Student: The target is an HTH luxR-type domain-containing protein, and the site is a patch of helices and neighbouring loops. The binder is an antibody Fv, numbered sequentially along each chain.

Target sequence: MSSKTPHEHRQTRDIVLSDRERQYLGLVARGKHPSHVALITGADETEVKDTLERVRNRLGAANLLNAVSIALLRGLIEQDA

Starting design: VH: EVTLKESGPALVKPTQTLTLTCTFSGFSLNTILGGVGWIRQPPGKALEWLANIDYDDDKDYNPSLKNRLTISKDTSKNQVVLTMTNMDPVDTATYYCARVFGRGFDVWGQGTMVTVSS VL: DIQMTQSPSSLSASVGDRVTITCLASEDDDIEVAWYQQKPGKAPKLLIYAIDILQSGVPSRFSGSGSGTDYTLTISSLQPEDFATYYCQQSSWTTWTFGGGTKVEIK

Predicted starting complex, target first:
């Protein structure tokens, strides 16, 4: 049987990301560190970091970069225009 | 539906500048997640990442080659261009462009062989 | 920069064997890991991304696992079409690095 892998914990299908959460996580997907995300968006760096940490936890991700992959798999952030 | 194709010279002389163009279709660099990367592979050797460019014109380069590489895009033409200066015979390789998807390369071009020889 | 040390560099195996390929990261830091298969004369093909998620169309005999510094690709029952070279790839905040590759050959 599967262990408690990130994949199994990351399959919560009722997660909804706010516009801000999608914006922040999308920038992380391009390698923007949370401090750079803050500069780009004009948001407070602590607020950005707290928001991304909450998203990471809700997705069951091992780290922030892993959270990007889970979000793409779940269709929570998009590749297209 | 997503495709990428590399084009450029097959033969380059030492010290010359290599310019490669990646023409792609089926996706756009105008989206928040749009991205293209370049990877090379010398004959019989491992893959080596070169550079990525995203929708926001943010660029990441292999630190060992950064001084020789320039990546740029023309979103109206669905093209990404890689320039590599001061070519040397050790740079002989197949050069690939590929779509960035999350933290990986999910669709690759067929690759183009570049030979650096006098 | 995070280096990826891939082992073994080559292996010989028979159809039906369980094959395990390992990549070790030089640092226990934020990384994502993907795995690629490459056959001679062809571009690499993405097999696994996000450490353990199969790309669409990839057979279920392929699996990925790992955390921290240790990452593994497993082929549960090797098939004739699986003889190829396999690469791991990490991504960190600014750099992307491939492992040295593992050539899987028929015994």
């Amino acid at each position: 049987m599967s262990s408690k892998t990130p994949h199994e914990h990351r399959q919560t299908r009722d997660i909804v990301l706010s516009d801000r959460e999608r914006q922040y996580l999308g920038l992380v997907a391009r390698g923007k560190h949370p401090s750079h995300v803050a500069l780009i968006t004009g948001a407070d760096e602590t607020e950005v970091k707290d928001t991304l940490e909450r998203v990471r936890n809700r997705l069951g991700a091992a780290n922030l970069l892993n959270a990007v992959s889970i979000a793409l798999l779940r269709g929570l952030i998009e590749q297209d225009a | 539906e997503v495709t990428l194709k590399e084009s450029g010279p097959a033969l380059v002389k030492p010290t010359q500048t290599l310019t490669l163009t990646c023409t792609f279709s089926g996706f756009s660099l105008n989206t928040i997640l749009g991205g293209v990367g370049w990877i090379r592979q010398p004959p019989g050797k491992a893959l080596e990442w070169l550079a990525n460019i995203d929708y926001d014109d943010d660029k990441d380069y292999n630190p060992s080659l950064k001084n020789r590489l320039t990546i740029s895009k023309d979103t109206s033409k669905n093209q990404v261009v890689l320039t590599m200066t001061n070519m040397d015979p050790v740079d002989t390789a197949t050069y690939y462009c590929a779509r960035v998807f999350g933290r990986g390369f999910d669709v690759w071009g067929q690759g183009t062989m570049v030979t650096v020889s006098s | 920069d995070i280096q990826m040390t891939q082992s073994p560099s080559s292996l010989s195996a028979s159809v039906g064997d369980r094959v395990t390929i390992t990549c070790l990261a030089s640092e226990d830091d934020d990384i994502e890991v993907a795995w690629y298969q490459q056959k001679p004369g062809k571009a690499p093909k993405l097999l696994i991304y996000a450490i353990d998620i199969l790309q669409s169309g990839v057979p279920s005999r392929f699996s990925g696992s790992g955390s921290g510094t240790d990452y593994t690709l497993t082929i549960s029952s090797l098939q004739p079409e699986d003889f190829a070279t396999y690469y791991c790839q990490q991504s960190s905040w600014t750099t992307w690095t491939f492992g040295g590759g593992t050539k899987v050959e028929i015994k």

How should I read the results?

Tutor: The structures and binding effects are all model predictions, so experiments might show something different. Each variant is built on the working design, meaning the best so far, and compared with it.

Student: Heavy-chain Y55 rests against target R30, and light-chain S92 grazes target L65. Would heavy-chain Y55W/light-chain S92T be predicted to mature affinity?

Tutor: No, it erodes predicted affinity. The variant cannot be placed reliably on the target, so contacts offer no explanation.

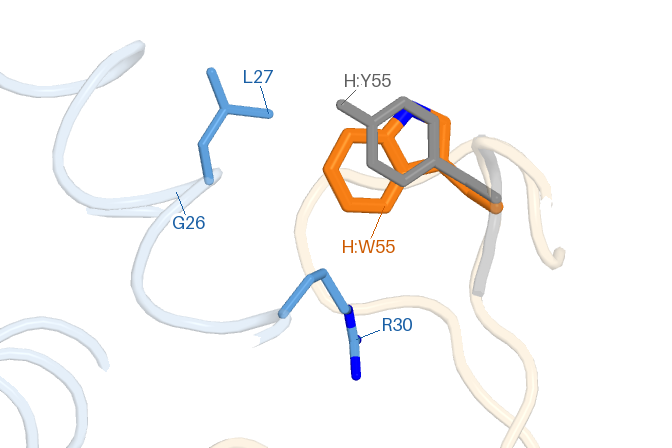
Heavy-chain Y55W is overlaid on the earlier pose near target G26, L27 and R30, with the old side chain gray, the new one orange and target residues blue. These views use one predicted model apiece and draw its polar contacts as dashes; the description keeps to bonds found in a majority of the models.

Student: Heavy-chain T31 touches target Q79, while heavy-chain G34 has no steady contact. What does T31K/G34I do to modelled binding?

Tutor: It greatly enhances predicted binding, and both replacements enter the working design. The lysine still touches Q79, the isoleucine has no steady target contact, and the pose shifts. Lysine may suit the target's acidic tail, or replacing a flexible glycine may reshape CDR-H1, but their contributions cannot be separated.

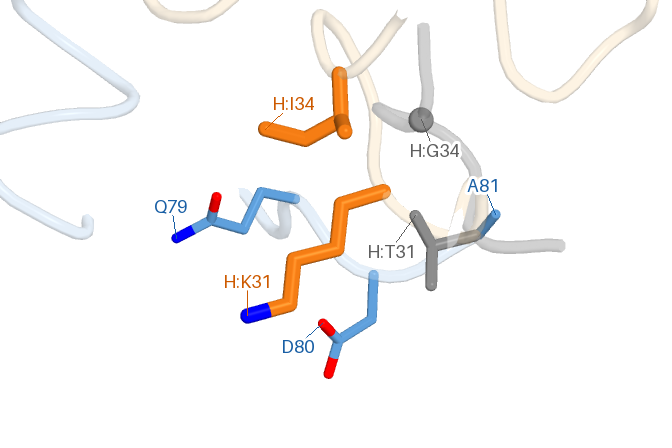
Heavy-chain T31K/G34I is shown near target Q79, D80 and A81, with the old binder overlaid on the new pose.

Student: Heavy-chain K31 meets target Q79, and heavy-chain R103 lies against target L65. Does K31T/R103F bring about stronger predicted binding?

Tutor: No, modelled binding weakens. Threonine keeps Q79 and phenylalanine reaches target L65 and V68, but a backbone hydrogen bond between heavy-chain N30 and target A81 disappears. That loss may outweigh the added packing, and either replacement could be responsible.

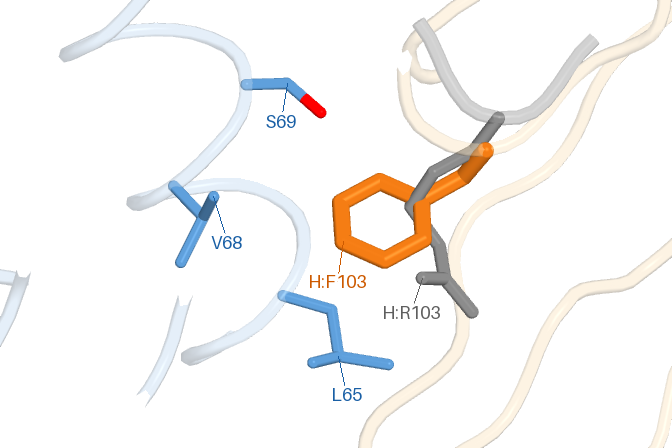
Heavy-chain R103F is shown with target L65, V68 and S69.

Student: Heavy-chain Y55 now sits against target A81, and light-chain S91 has no stable contact. Is heavy-chain Y55W/light-chain S91Y expected to bind more tightly?

Tutor: No, predicted binding is far weaker, and no reliable pose emerges. Both replacements add bulk, so crowding is possible, though no contacts are available to support that.

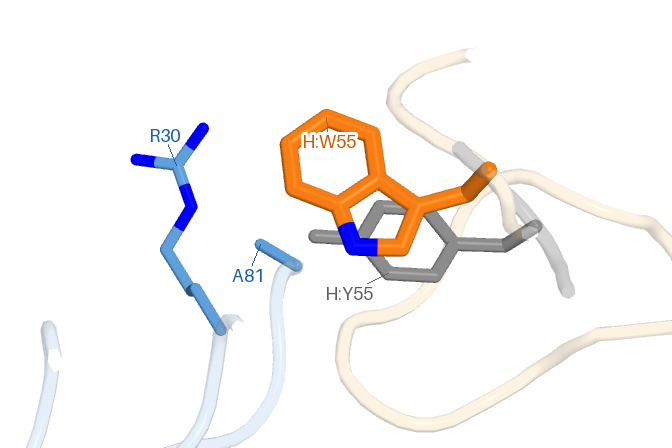
Heavy-chain Y55W is shown with target R30 and A81.

Student: Light-chain E32, in CDR-L1, touches target L65 and N66 and hydrogen-bonds to N66 and S69. Would E32Q count as affinity-maturing in the predictions?

Tutor: No, it sharply erodes computed affinity. Glutamine keeps those contacts and adds a hydrogen bond to the L65 backbone, so the contacts do not explain the drop. Perhaps the charged carboxylate is a better hydrogen-bond acceptor here than a neutral amide.

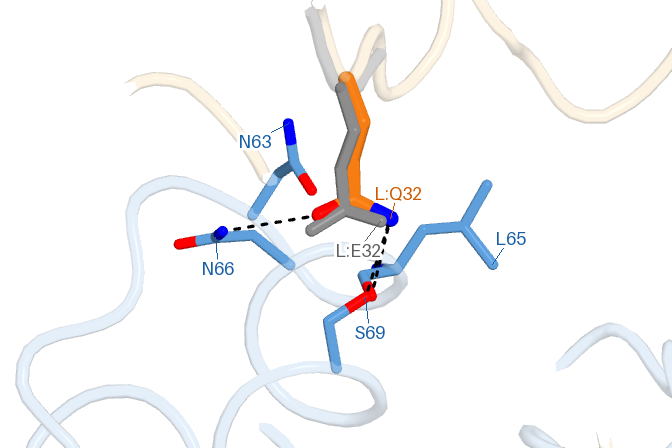
Light-chain E32Q is shown with target N63, L65, N66 and S69.

Student: Heavy-chain R103, in CDR-H3, leans on target L65. Explain what R103W does to modelled binding.

Tutor: It impairs predicted binding, although tryptophan contacts target L65 and V68 and hydrogen-bonds to S69 and the L65 backbone. The large, rigid ring may carry a cost that these contacts do not reveal.

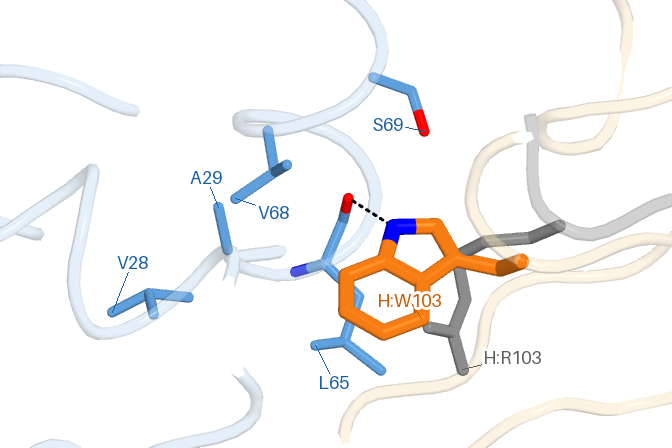
Heavy-chain R103W is shown with target V28, A29, L65, V68 and S69.

Student: Light-chain S92, in CDR-L3, only brushes target L65. Does S92V strengthen predicted binding?

Tutor: No, modelled binding weakens greatly, and the pose is uncertain. Valine branches close to the backbone, as does the threonine in the earlier paired variant, so this loop may have little room for such shapes.

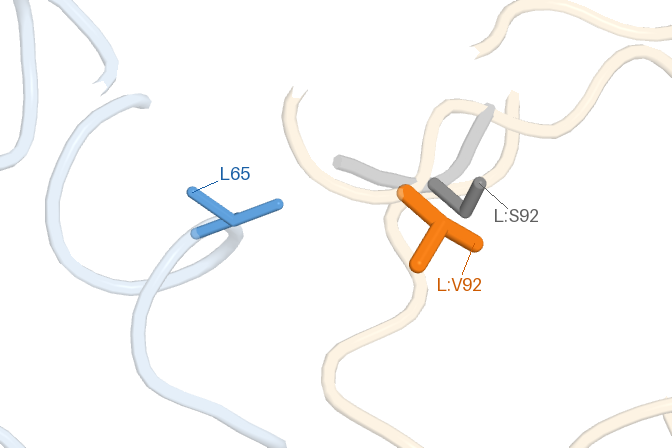
Light-chain S92V is shown with target L65.

Student: Heavy-chain R103 touches target L65, and the backbone of light-chain I31 hydrogen-bonds to target N63. Is heavy-chain R103Y/light-chain I31T modelled to bind more tightly?

Tutor: No, predicted binding is essentially unchanged, so the working design stays. Tyrosine contacts target L65 and V68, and threonine keeps the backbone bond. Heavy-chain I32 gains a hydrogen bond to target Q79 while heavy-chain N30 loses its bond to target A81, so gains and losses may cancel.

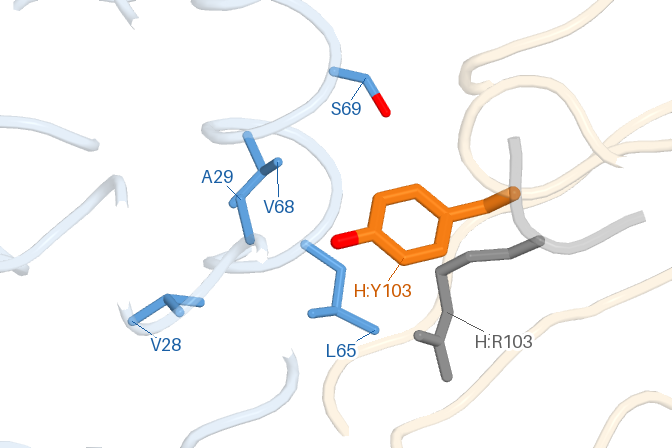
Heavy-chain R103Y is shown with target V28, A29, L65, V68 and S69.

Student: Light-chain I51, in CDR-L2, presses against target N66. Would I51V be expected to mature affinity?

Tutor: No, it severely erodes predicted affinity, leaving no trustworthy pose. Valine is just one carbon smaller, which tentatively suggests that isoleucine's full reach matters beside N66.

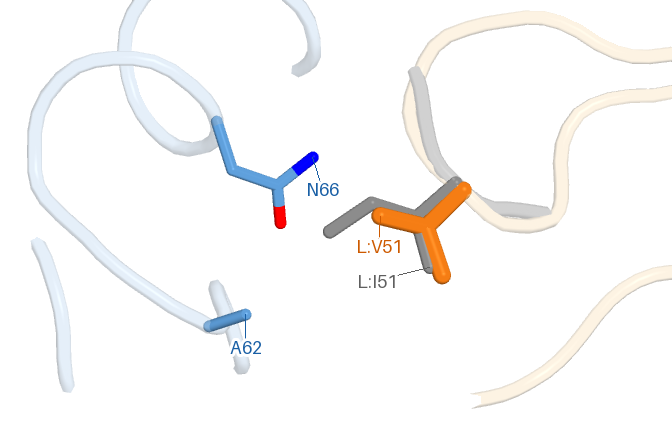
Light-chain I51V is overlaid on the earlier pose near target A62 and N66.

Student: Heavy-chain D58 skims target R30, and light-chain E32 engages target L65, N66 and S69. What does heavy-chain D58Q/light-chain E32Q do to computed binding?

Tutor: It greatly impairs predicted binding. Heavy-chain Q58 grazes target K32, while light-chain Q32 keeps the hydrogen bonds but leaves L65. E32Q alone also fares far worse, so it may account for this result.

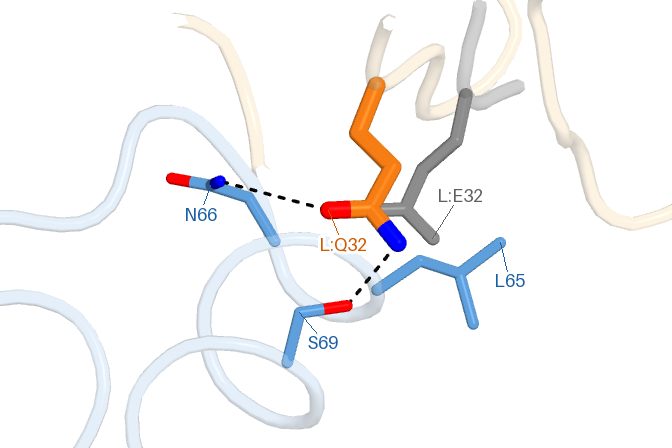
Light-chain E32Q is shown with target L65, N66 and S69.

Student: Heavy-chain Y55, in CDR-H2, rests on target A81. Does Y55F bring about stronger modelled binding?

Tutor: No, predicted binding about matches the working design, which keeps tyrosine. Phenylalanine makes the same contact, suggesting that the hydroxyl contributes little.

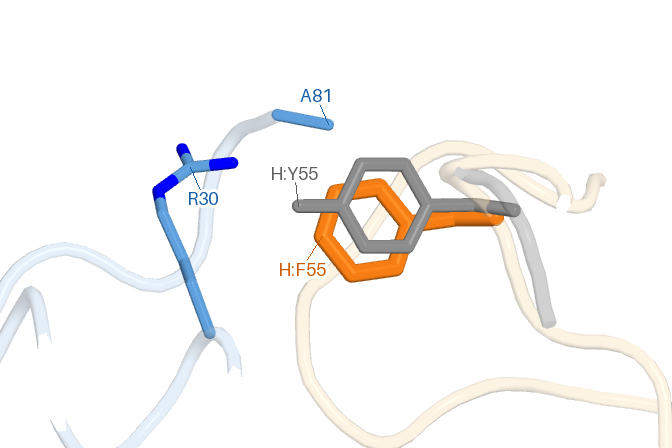
Heavy-chain Y55F is shown with target R30 and A81.

Student: Heavy-chain L33, in CDR-H1, contacts target L72. Is the L33W variant predicted to bind more tightly?

Tutor: Yes, it binds more tightly in the model, and L33W joins the working design. Tryptophan spans target S69, L72 and L73, so its broad ring probably covers more of this largely hydrophobic helix face.

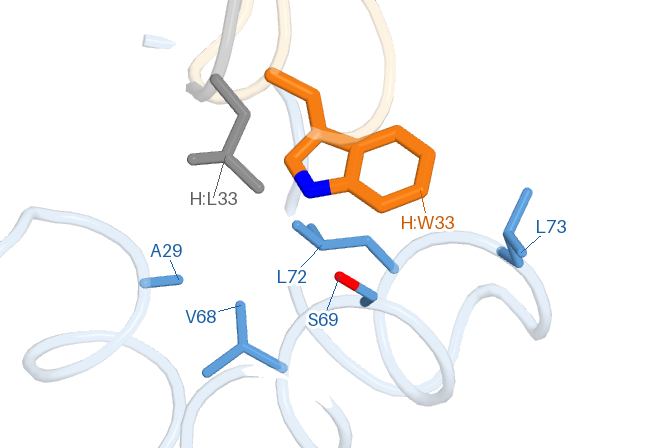
Heavy-chain L33W is shown with target A29, V68, S69, L72 and L73.

Student: Light-chain E32 hydrogen-bonds to target N66 and S69, and light-chain Y49, in the framework, just reaches target L73. Would E32D/Y49R be predicted to mature affinity?

Tutor: No, it erodes computed affinity. Aspartate keeps the bonds and arginine settles against L73, but the pose shifts. CDR-H1 loses backbone bonds to target Q79 and A81, plus the salt bridge that heavy-chain K31 makes with target D80 in the working design. The shorter acid might pull the binder out of position, though the arginine could also be responsible.

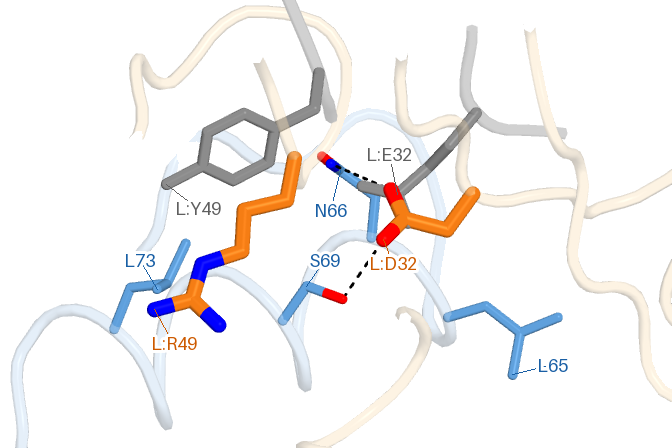
Light-chain E32D/Y49R is shown with target L65, N66, S69 and L73.

Student: Light-chain E32 combines those hydrogen bonds with packing against target L65 and N66. Explain what E32L does to modelled binding.

Tutor: It impairs predicted binding. Leucine preserves the packing but cannot make the side-chain hydrogen bonds, and light-chain A50 also loses its backbone bond to target N66. This polar spot seems to need more than shape alone.

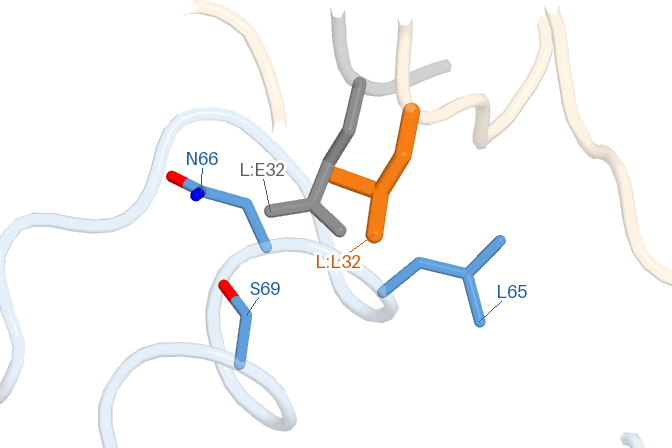
Light-chain E32L is shown with target L65, N66 and S69.

Student: Heavy-chain I32 touches target R30, L72 and Q79, with a backbone bond to Q79. Light-chain D30 meets target N63 and L65. Does heavy-chain I32L/light-chain D30S strengthen predicted binding?

Tutor: No, modelled binding weakens sharply. Leucine trades target L72 for A29 and keeps the rest, while serine retains aspartate's partners. Such modest changes hardly explain the drop; altered branching or lost charge could each matter.

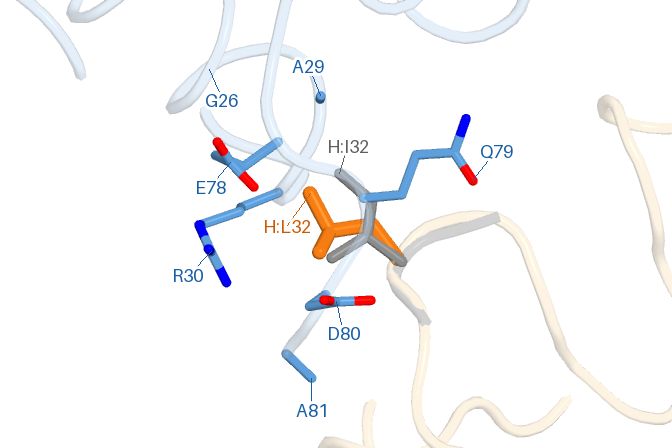
Heavy-chain I32L is shown with target A29, R30, Q79 and their neighbours.

Student: Light-chain E32 bonds to target N66 and S69, while light-chain T95, in CDR-L3, has no lasting contact. Is E32N/T95G expected to bind more tightly?

Tutor: No, predicted binding is weaker. Asparagine keeps the bond to N66 but loses S69, and glycine makes no steady contact. A short, neutral side chain may substitute poorly for glutamate, and glycine might also loosen its loop.

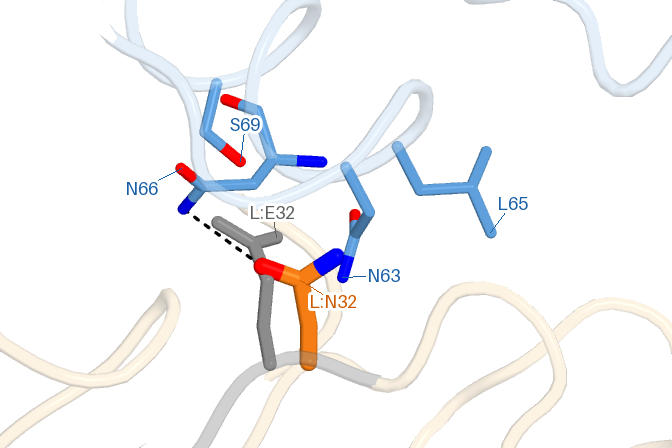
Light-chain E32N is shown with target N63, L65, N66 and S69.

Student: Heavy-chain G102, in CDR-H3, has no steady contact, and light-chain I31 bonds through its backbone to target N63. Would heavy-chain G102L/light-chain I31R be predicted to mature affinity?

Tutor: Yes, it matures predicted affinity, and both replacements are carried forward. Leucine lies against target S69, L72 and L73, while arginine keeps the backbone bond. Added hydrophobic packing is a plausible reason, but neither replacement is tested alone.

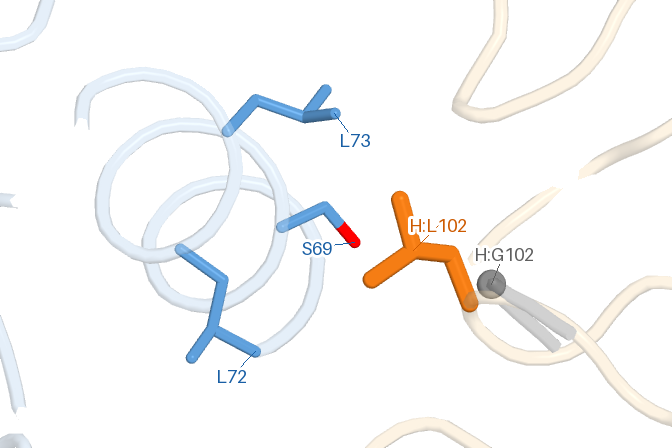
Heavy-chain G102L is shown with target S69, L72 and L73.

Student: Heavy-chain K31 forms a salt bridge with target D80, and light-chain R31 has that backbone bond to target N63. What does heavy-chain K31T/light-chain R31Y do to computed binding?

Tutor: It greatly impairs predicted binding. Tyrosine keeps the backbone bond, but threonine gives up the salt bridge and touches target Q79 instead. Heavy-chain I32 also loses target A29 and L72, and heavy-chain W33 slips off target L73. The missing charge pair probably contributes, though tyrosine may too.

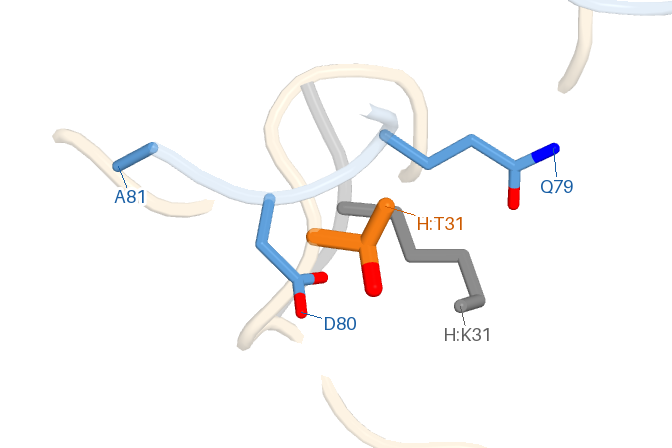
Heavy-chain K31T is shown with target Q79, D80 and A81.

Student: Which design ranks highest overall?

Tutor: The one carrying heavy-chain T31K/L33W/G34I/G102L and light-chain I31R, which is predicted to bind far better than the start, with a confidently modelled interface.

Its sequence: VH: EVTLKESGPALVKPTQTLTLTCTFSGFSLNKIWIGVGWIRQPPGKALEWLANIDYDDDKDYNPSLKNRLTISKDTSKNQVVLTMTNMDPVDTATYYCARVFLRGFDVWGQGTMVTVSS VL: DIQMTQSPSSLSASVGDRVTITCLASEDDDREVAWYQQKPGKAPKLLIYAIDILQSGVPSRFSGSGSGTDYTLTISSLQPEDFATYYCQQSSWTTWTFGGGTKVEIK

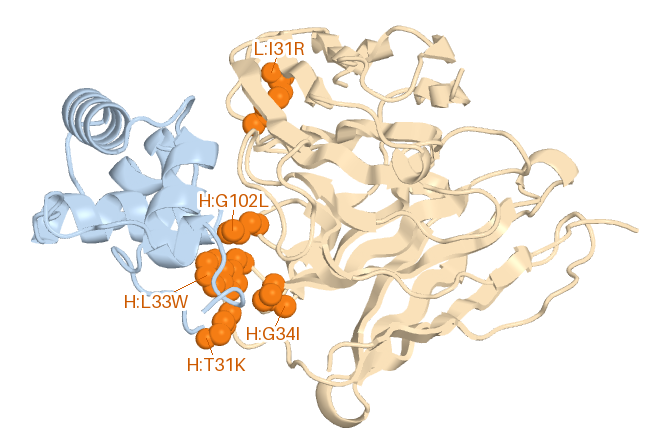
The whole final complex shows the target in pale blue and the binder in pale orange, with side chains that differ from the start as orange spheres.

Student: What does this target want from a binder?

Tutor: The predictions favor hydrophobic cover over target L72 and L73, supplied by heavy-chain W33 and L102, with only the tryptophan's benefit shown in isolation. Along the target's tail, they favor positive heavy-chain K31 opposite target D80, flanked by backbone bonds from heavy-chain N30 and I32. Heavy-chain I34 accompanies that lysine and may help indirectly.

Around target N63 to S69, they favor glutamate at light-chain position 32 over every alternative tried, along with isoleucine at light-chain 51 and a small serine at light-chain 92. Light-chain D30 and the backbone of light-chain R31 meet target N63. Light-chain W93 offers a broad aromatic surface, though it is never varied. Heavy-chain position 55 accepts tyrosine or phenylalanine, and no variant with an aromatic at heavy-chain 103 improves on arginine.

They argue against shortening light-chain I51, branching at light-chain 92 and tryptophan at heavy-chain 103. Paired variants also cast doubt on heavy-chain Y55W, K31T and I32L, and on light-chain D30S and S91Y. Extra contacts alone do not ensure stronger predicted binding.